Changes to an antibody Fv against a PilZ domain-containing protein

Target, a PilZ domain-containing protein from Pseudomonadota: MNTEYRRAKRRKVGYNIEVLDTMTGQVIGKLSNLSETGMLLILGQPLTSDALFQLRFSLPDDAGHTRMVEVGAHELWSDEAAAPGQVWTGFRFIDVAPEDVAFIRGWVDAPGSQYV

Starting Fv, with heavy chain (HC) and light chain (LC) each numbered sequentially: VH: EVQLVESGGGLVQPGGSLRLSCAASGFTFRRFIDNWVRQAPGKGLEWVGEIKTKLGIETTHYAESVKGRFTISRDDSKNSLYLQMNSLKTEDTAVYYCAREPNAKAAFFGGGEDDEPWGQGTTVTVSS VL: DIVMTQTPLSLSVTPGQPASISCKSSQSLVDSDGFRNLNWVLQKPGQSPQRLIYEAPYLFSGVPDRFSGSGSGTDFTLKISRVEAEDVGVYYCMQTLEGHTFGQGTKLEIK

Predicted starting complex, target first:
């Protein structure tokens, strides 16, 4: 199928969604875009390169209620952002419950979404 | 519109030097790996070298055939890429292209998936 | 150094028929993060090269869906499901694991 040879869609995040590191209890940054395979964050400081993280964030569901999602993720890429001290950091998902993958896919595919 | 334009080619004698330039314009994403690629008359493409910047640090990597003779540099304030060619040989005769490629991992997260242009090429002829 | 070998070196195809080009590397192109460091490049007659596929199998923006890339490790394939006149040119595979190395190129012609 031709769609297998294109990357998964990545929805731009138009509002403030904080991402928490569950192992430290600290908010590490804000979500910039999201797909079923991973997410791009903007952080206030660099993280340990190539490390594994357990991360948590919340998205609105179809009813407008907040649903919490927790992912295991591998920090795959980082680079300097335009603002001093800020860092783009990409996380590839390595452990997400199947129902949460389906939920993320639905959120990404929502009508009127903007994609990267 | 994104664009790369090479310049500085010409005729030079063996053992001579030449400096190529590549002017970039229209790019909105800055996380690229800049490359020089050449094509000898009637031959295939041959990679010459790359320059990339990560977290403020530039690194370069060269094909074995040009290592020690060619130097790639970049001037972000002028949006320009350079290839300094020293100790030129007749086998360096080719059309030289500059090309930008997105960092592969950055592309995974939605950066640089658009087709990045190659320049039109500039011709270097090394002949006595 | 990584050696890239393409087959065939020349291909003549009737319009509307499929085409397939093989590329083999002297070592695995899969890195520690699982990325397949193999790209495909097309050079149409009289033009500068253009990218088709990155990190096989992914298509660059604007590349028609009739193109597909597959493979992993040392063996990679570019396929065109239905060749059109605009597809003529020379196709190169290119490894990006350690610097870059092009294959020899495969010239595609319409017969």

Every structure and every effect on binding described here was computed, and none was measured.

Step 1. HC Phe109Arg + LC Glu55Ile was made on the starting design, the first template. HC Phe109 had rested against target Arg10, Met39, Leu40, Leu76, Trp77, Gly90 and Phe91, and LC Glu55 had formed a salt bridge with target Arg7. The variant was a poorer predicted binder and was dropped. It could not be placed reliably on the target. Putting a charge into a largely hydrophobic patch and removing a salt bridge could each have contributed.

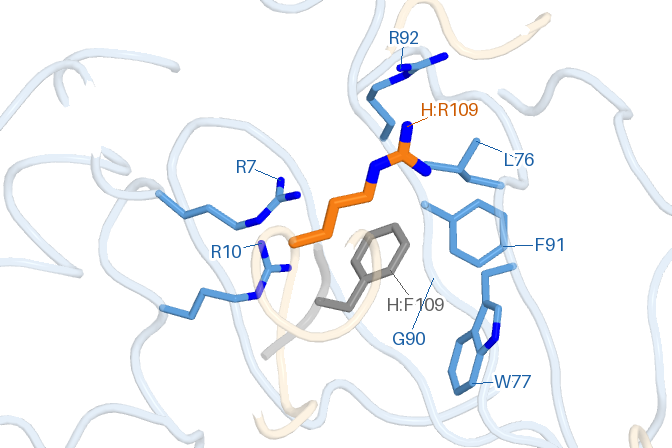
HC Phe109Arg overlaid on the template's pose near target Arg10, Leu76, Trp77 and Phe91, with the old side chain gray, the new one orange and target residues blue. Only one of the repeated predictions is pictured each time, with dashes for its possible hydrogen bonds; only those that persist from model to model count as bonds in the text.

Step 2. HC Arg31Lys changed a CDR-H1 residue that had only grazed target Asp79. This gave a better predicted binder, which became the template. HC Lys31 lay against target Asp79 and Trp88 and hydrogen-bonded to the backbone of Glu80, while CDR-H3 gave up some contacts with target Arg10, Leu76 and Arg92. Since the charge was unchanged, the slimmer lysine probably fitted this acidic and aromatic site more closely.

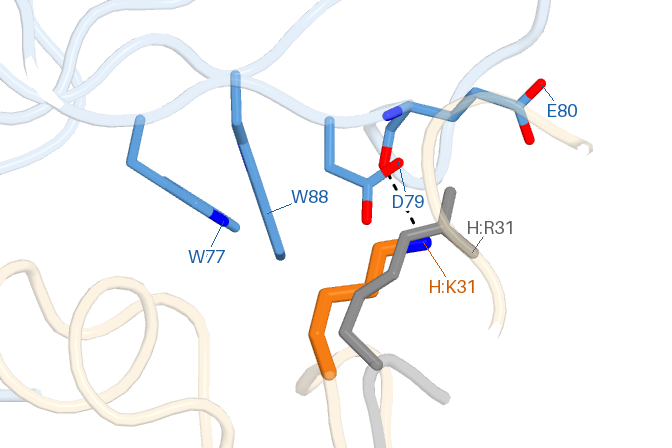
HC Arg31Lys with target Trp77, Asp79, Glu80 and Trp88.

Step 3. HC Ala106Lys replaced a CDR-H3 alanine that had sat against target Trp77. The result was a far poorer predicted binder, and the template stood. No dependable bound arrangement emerged, possibly because a long, charged side chain was hard to accommodate where a methyl group had met the indole ring.

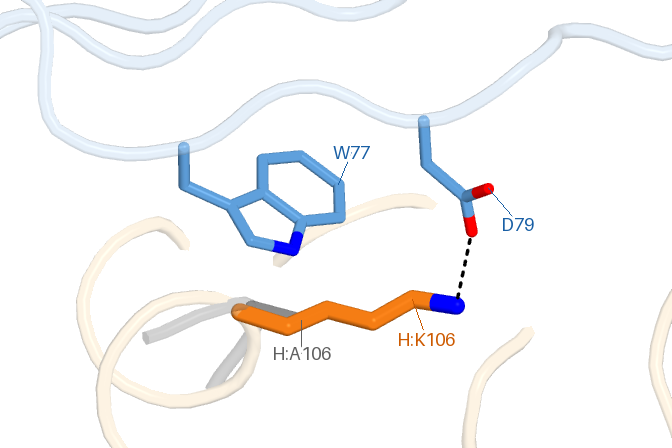
HC Ala106Lys with target Trp77 and Asp79.

Step 4. HC Leu55Arg + HC Phe108Gln altered CDR-H2 and CDR-H3. HC Leu55 had leaned on target Asp79 and made a backbone hydrogen bond to it, and HC Phe108 had made one to target Arg10. The pair produced a far poorer predicted binder and was discarded. HC Gln108 kept its bond and touched target Arg7, but HC Arg55 bonded to target Ser49 instead, and HC Lys31 no longer lay against target Asp79 and Trp88. The hold around that strand seemed to have slipped, though neither change could be blamed alone.

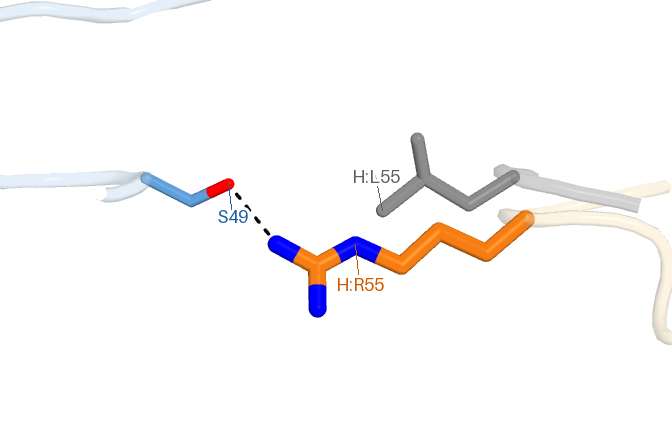
HC Leu55Arg with target Ser49, the template superposed on the variant's pose.

Step 5. HC Phe108Asp put an acid at the position whose backbone had bonded to target Arg10. The variant, a far poorer predicted binder, was not kept. HC Asp108 merely brushed target Arg7, and HC Lys31 and HC Gly56 lost their hydrogen bonds to target Glu80. No salt bridge formed despite the nearby arginines, suggesting that the ring helped seat the loop in a way that opposite charge could not.

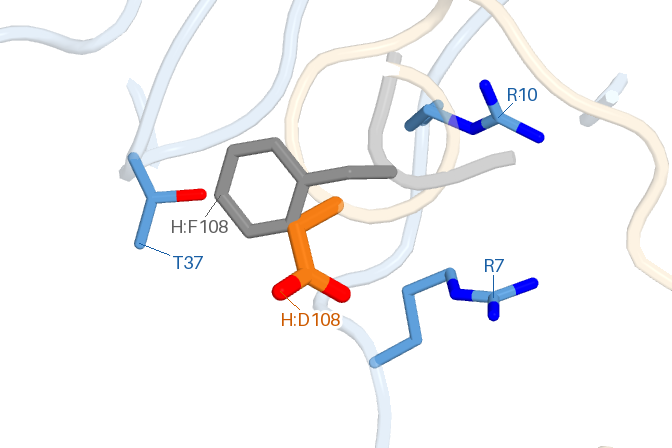
HC Phe108Asp with target Arg7, Arg10 and Thr37.

Step 6. HC Thr53His exchanged a CDR-H2 residue in marginal contact with target Asp79. It made a poorer predicted binder, so the template remained. HC His53 only skimmed target Asp79 and Glu80, while HC Lys31 lost its hold on both and on target Trp88. The rigid ring may have disturbed that lysine while offering little in return.

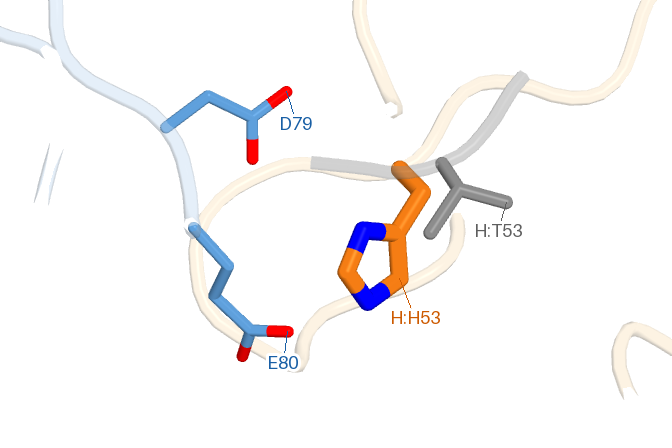
HC Thr53His with target Asp79 and Glu80.

Step 7. HC Lys31Gly removed the side chain that had engaged target Asp79, Glu80 and Trp88. A poorer predicted binder resulted, and the lysine stayed. HC Gly31 scarcely reached target Trp77 and Asp79. HC Lys105 regained contact with target Leu76, but this apparently did not make up for the missing side chain.

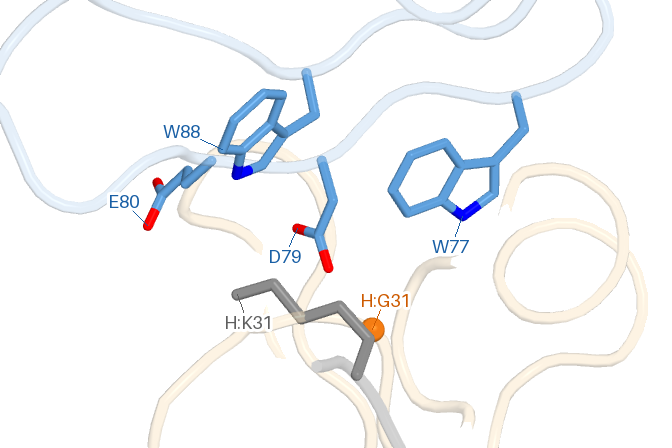
HC Lys31Gly with target Trp77, Asp79, Glu80 and Trp88.

Step 8. HC Arg30Trp + HC Asp114Gly changed an arginine with no lasting target contact and an aspartate salt-bridged to target Arg7. The variant was set aside as a poorer predicted binder. Neither new residue engaged the target steadily, and HC Lys31 lost contacts with target Glu80 and Trp88. The missing salt bridge was a plausible cause, but so was a bulky tryptophan next to HC Lys31.

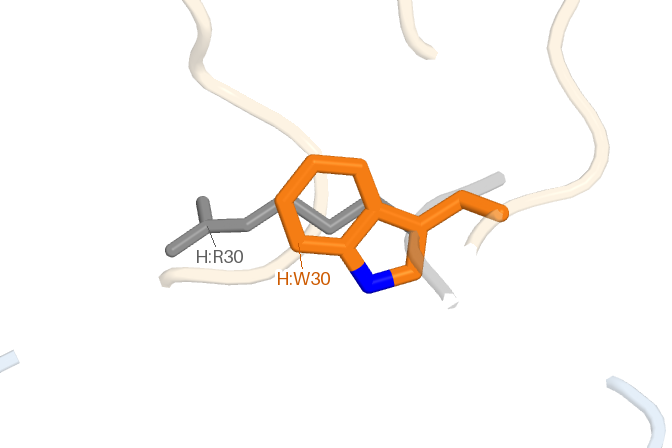
HC Arg30Trp, with the template superposed on the variant's pose and no target residue near enough to draw.

Step 9. LC Asp33Phe + LC Pro57Ser altered CDR-L1 and CDR-L2. LC Asp33 had touched target Leu76, made a backbone hydrogen bond to target Arg92 and sat near the like charge of target Asp50; LC Pro57 had rested on target Tyr5. This was a far poorer predicted binder and went no further. Its placement was too uncertain to assign contacts. Any relief of charge repulsion was perhaps outweighed by the added bulk or the loss of proline's rigidity.

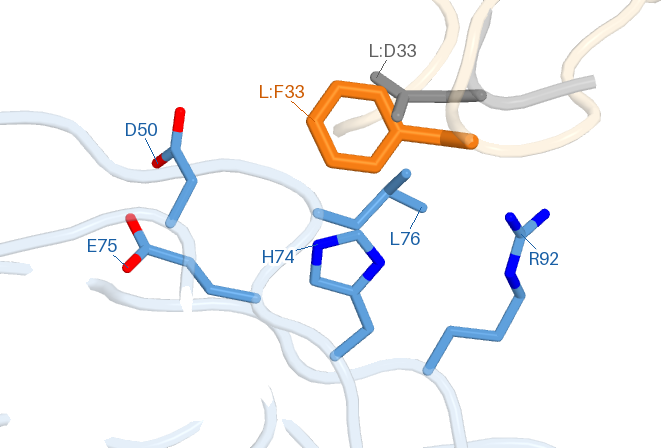
LC Asp33Phe with target Asp50, His74, Glu75, Leu76 and Arg92.

Step 10. HC Ala106Val modestly enlarged the residue lying against target Trp77. It yielded a far poorer predicted binder, and alanine was retained. HC Val106 still met target Trp77, and CDR-H3 gained contacts with target Arg10, Thr37 and Arg92. However, HC Lys31 left target Trp88, and HC Gly56 lost its bond to target Glu80. Together with step 3, this suggested that extra bulk here, even uncharged, unsettled the other loops.

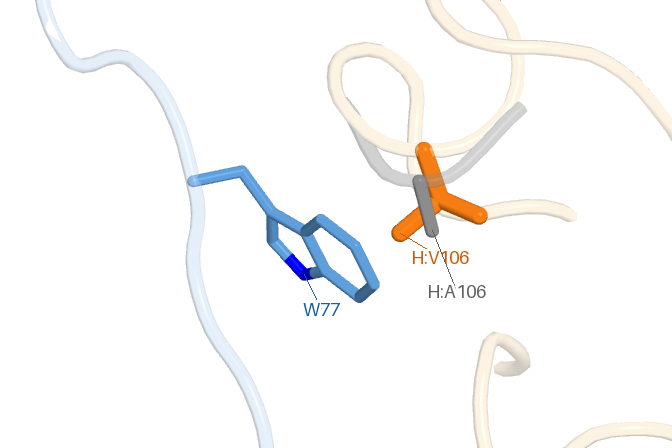
HC Ala106Val with target Trp77.

Step 11. HC Leu55Phe + HC Gly110Leu enlarged a leucine that had contacted target Asp79 and a glycine that had lightly touched target Arg7, Arg10, Asn33 and Val116. The variant was a far better predicted binder and became the template. HC Phe55 kept the backbone bond to target Asp79 and spread across target Pro46, Ser78, Asp79, Glu80 and Val87. HC Leu110 settled against target Trp77 and Trp88, and neighboring HC Phe109 regained target Met39 and Leu40. Both new side chains probably buried more nonpolar surface, but their contributions were not separated.

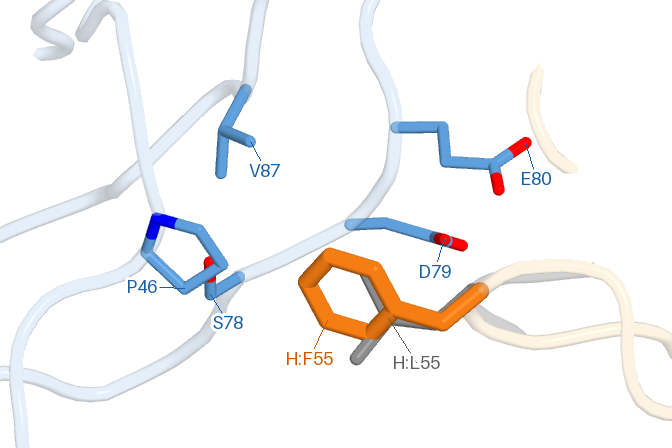
HC Leu55Phe with target Pro46, Ser78, Asp79, Glu80 and Val87.

Step 12. HC Ala106Lys + LC Gly34Asp changed the alanine on target Trp77 and a CDR-L1 glycine without a steady partner. The combination gave a far poorer predicted binder, leaving the template in place. HC Lys106 still touched target Trp77 and LC Asp34 just reached target Arg92. HC Lys31 lost its packing and salt bridge with target Asp79, and HC Phe29 came away from target Ala82. Step 3 made HC Lys106 the likelier cause.

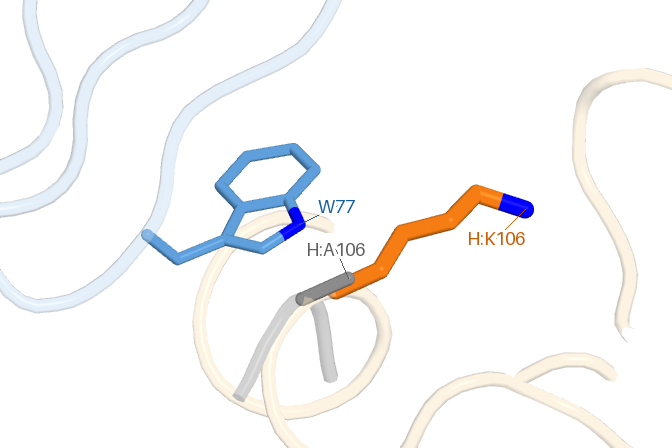
HC Ala106Lys with target Trp77.

Step 13. HC Thr53Lys + HC Ala106Lys put lysines where threonine had grazed target Asp79 and alanine had met target Trp77. This too was a far poorer predicted binder and was dropped. HC Lys53 found no steady partner, and HC Lys106 stayed on target Trp77. HC Lys31 no longer packed against target Asp79 and Trp88, again consistent with bulk at HC position 106 displacing it.

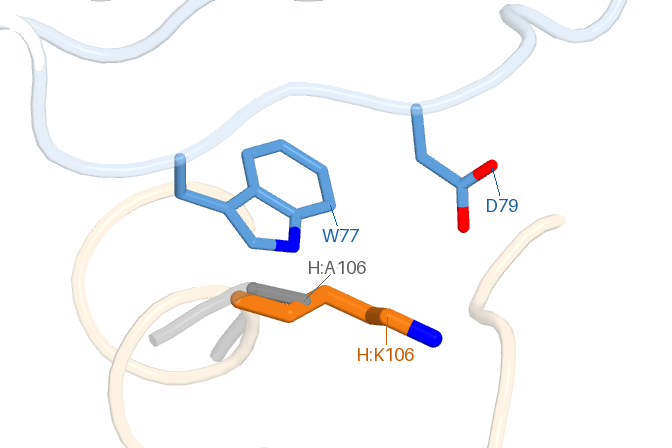
HC Ala106Lys beside target Trp77 and Asp79.

Step 14. HC Gly56His added a side chain where CDR-H2 had faintly contacted target Glu80. Glycine was kept, as the variant proved a poorer predicted binder. HC His56 packed against target Glu80 and hydrogen-bonded to it, but HC Phe55 lost target Pro46, and LC Asp33 came close to the like charge of target Asp50. The new bond may have cost more in neighboring fit than it returned.

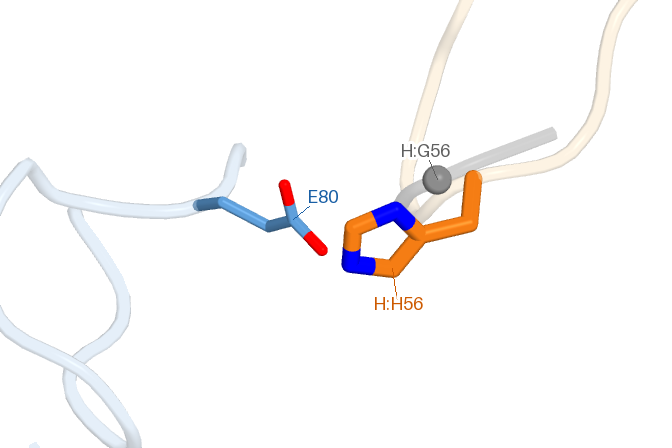
HC Gly56His with target Glu80.

Step 15. HC Thr53Lys was made alone, at the threonine bordering target Asp79. The variant was a comparable predicted binder, and the template was unchanged. HC Lys53 made only glancing contact with target Asp79, with no salt bridge, and HC Phe29 lost target Ala82. A flexible side chain seemed tolerable here, which pointed to HC Ala106Lys as the main liability in step 13.

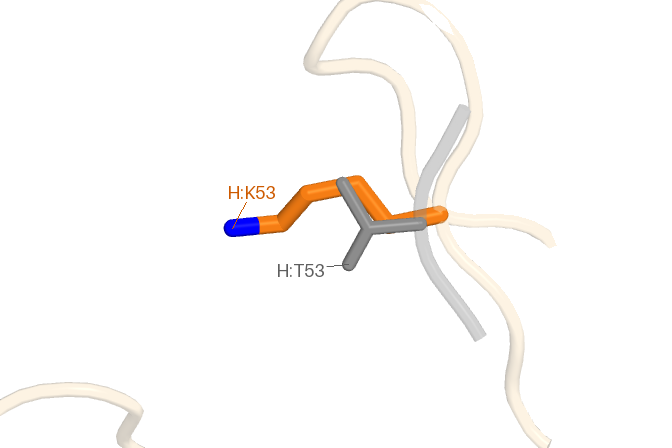
HC Thr53Lys, with no target residue close enough to show.

Step 16. LC Gly34Asp was made alone, at the glycine that had lacked a stable target contact. It gave about as good a predicted binder as the template and was not adopted. LC Asp34 hardly touched target Arg92, and HC Phe108 stopped packing against target Arg10. The position appeared peripheral, supporting HC Ala106Lys as the main source of the decline in step 12.

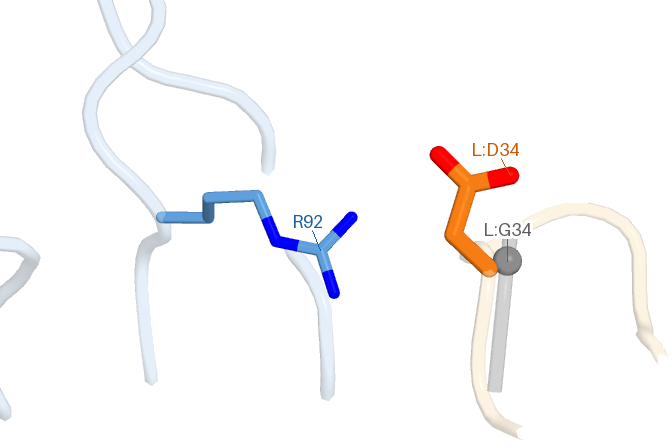
LC Gly34Asp with target Arg92.

The best design overall was the template from step 11, carrying HC Arg31Lys + HC Leu55Phe + HC Gly110Leu. It was a far better predicted binder than the starting Fv, with an interface modelled at moderate confidence.

Final sequence: VH: EVQLVESGGGLVQPGGSLRLSCAASGFTFRKFIDNWVRQAPGKGLEWVGEIKTKFGIETTHYAESVKGRFTISRDDSKNSLYLQMNSLKTEDTAVYYCAREPNAKAAFFLGGEDDEPWGQGTTVTVSS VL: DIVMTQTPLSLSVTPGQPASISCKSSQSLVDSDGFRNLNWVLQKPGQSPQRLIYEAPYLFSGVPDRFSGSGSGTDFTLKISRVEAEDVGVYYCMQTLEGHTFGQGTKLEIK

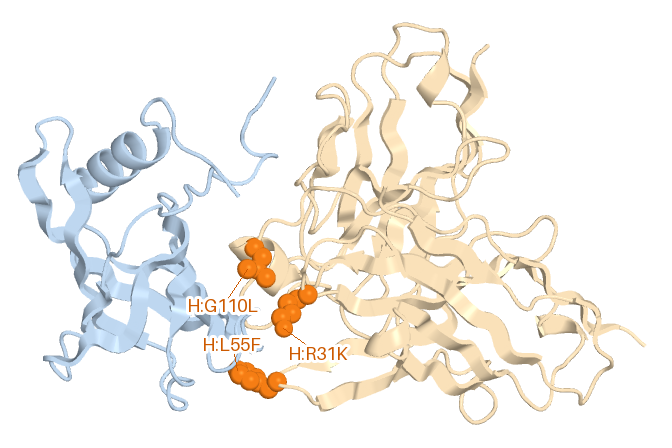
The final complex, with the target pale blue, the binder pale orange and the side chains from HC Arg31Lys + HC Leu55Phe + HC Gly110Leu as orange spheres.

For this target, the predictions favored hydrophobic cover on and around the strand running from target Leu76 to Glu80. In CDR-H3, that meant an aromatic HC Phe109 in the patch around target Met39, Leu40 and Leu76, and a small HC Ala106 against target Trp77. An aromatic HC Phe55 reaching target Pro46 and Val87 and an aliphatic HC Leu110 on target Trp77 and Trp88 were favored as a pair. At HC position 31, lysine suited target Asp79, Glu80 and Trp88 better than arginine or glycine did.

The best model also held the target's basic N-terminal segment. HC Phe108 lay against target Arg7 and Arg10, LC Tyr58 and LC Leu59 lay along target Tyr5 and Arg6, and the acidic LC Glu55 and LC Asp65 paired with target Arg7 and Arg6, respectively. LC Asp33 and LC Phe35 covered target Leu76. These light-chain roles rested on modelled contacts, as none of those residues was changed alone.

The predictions disfavored larger residues at HC position 106, aspartate at HC 108 and histidine at HC 53 or 56. Arginine at HC 55 or 109 and phenylalanine at LC 33 also fared poorly, though only within paired changes. Placing an opposite charge near a charged target residue was not enough to improve predicted binding, and new local contacts did not pay when HC Lys31 or HC Phe55 lost theirs.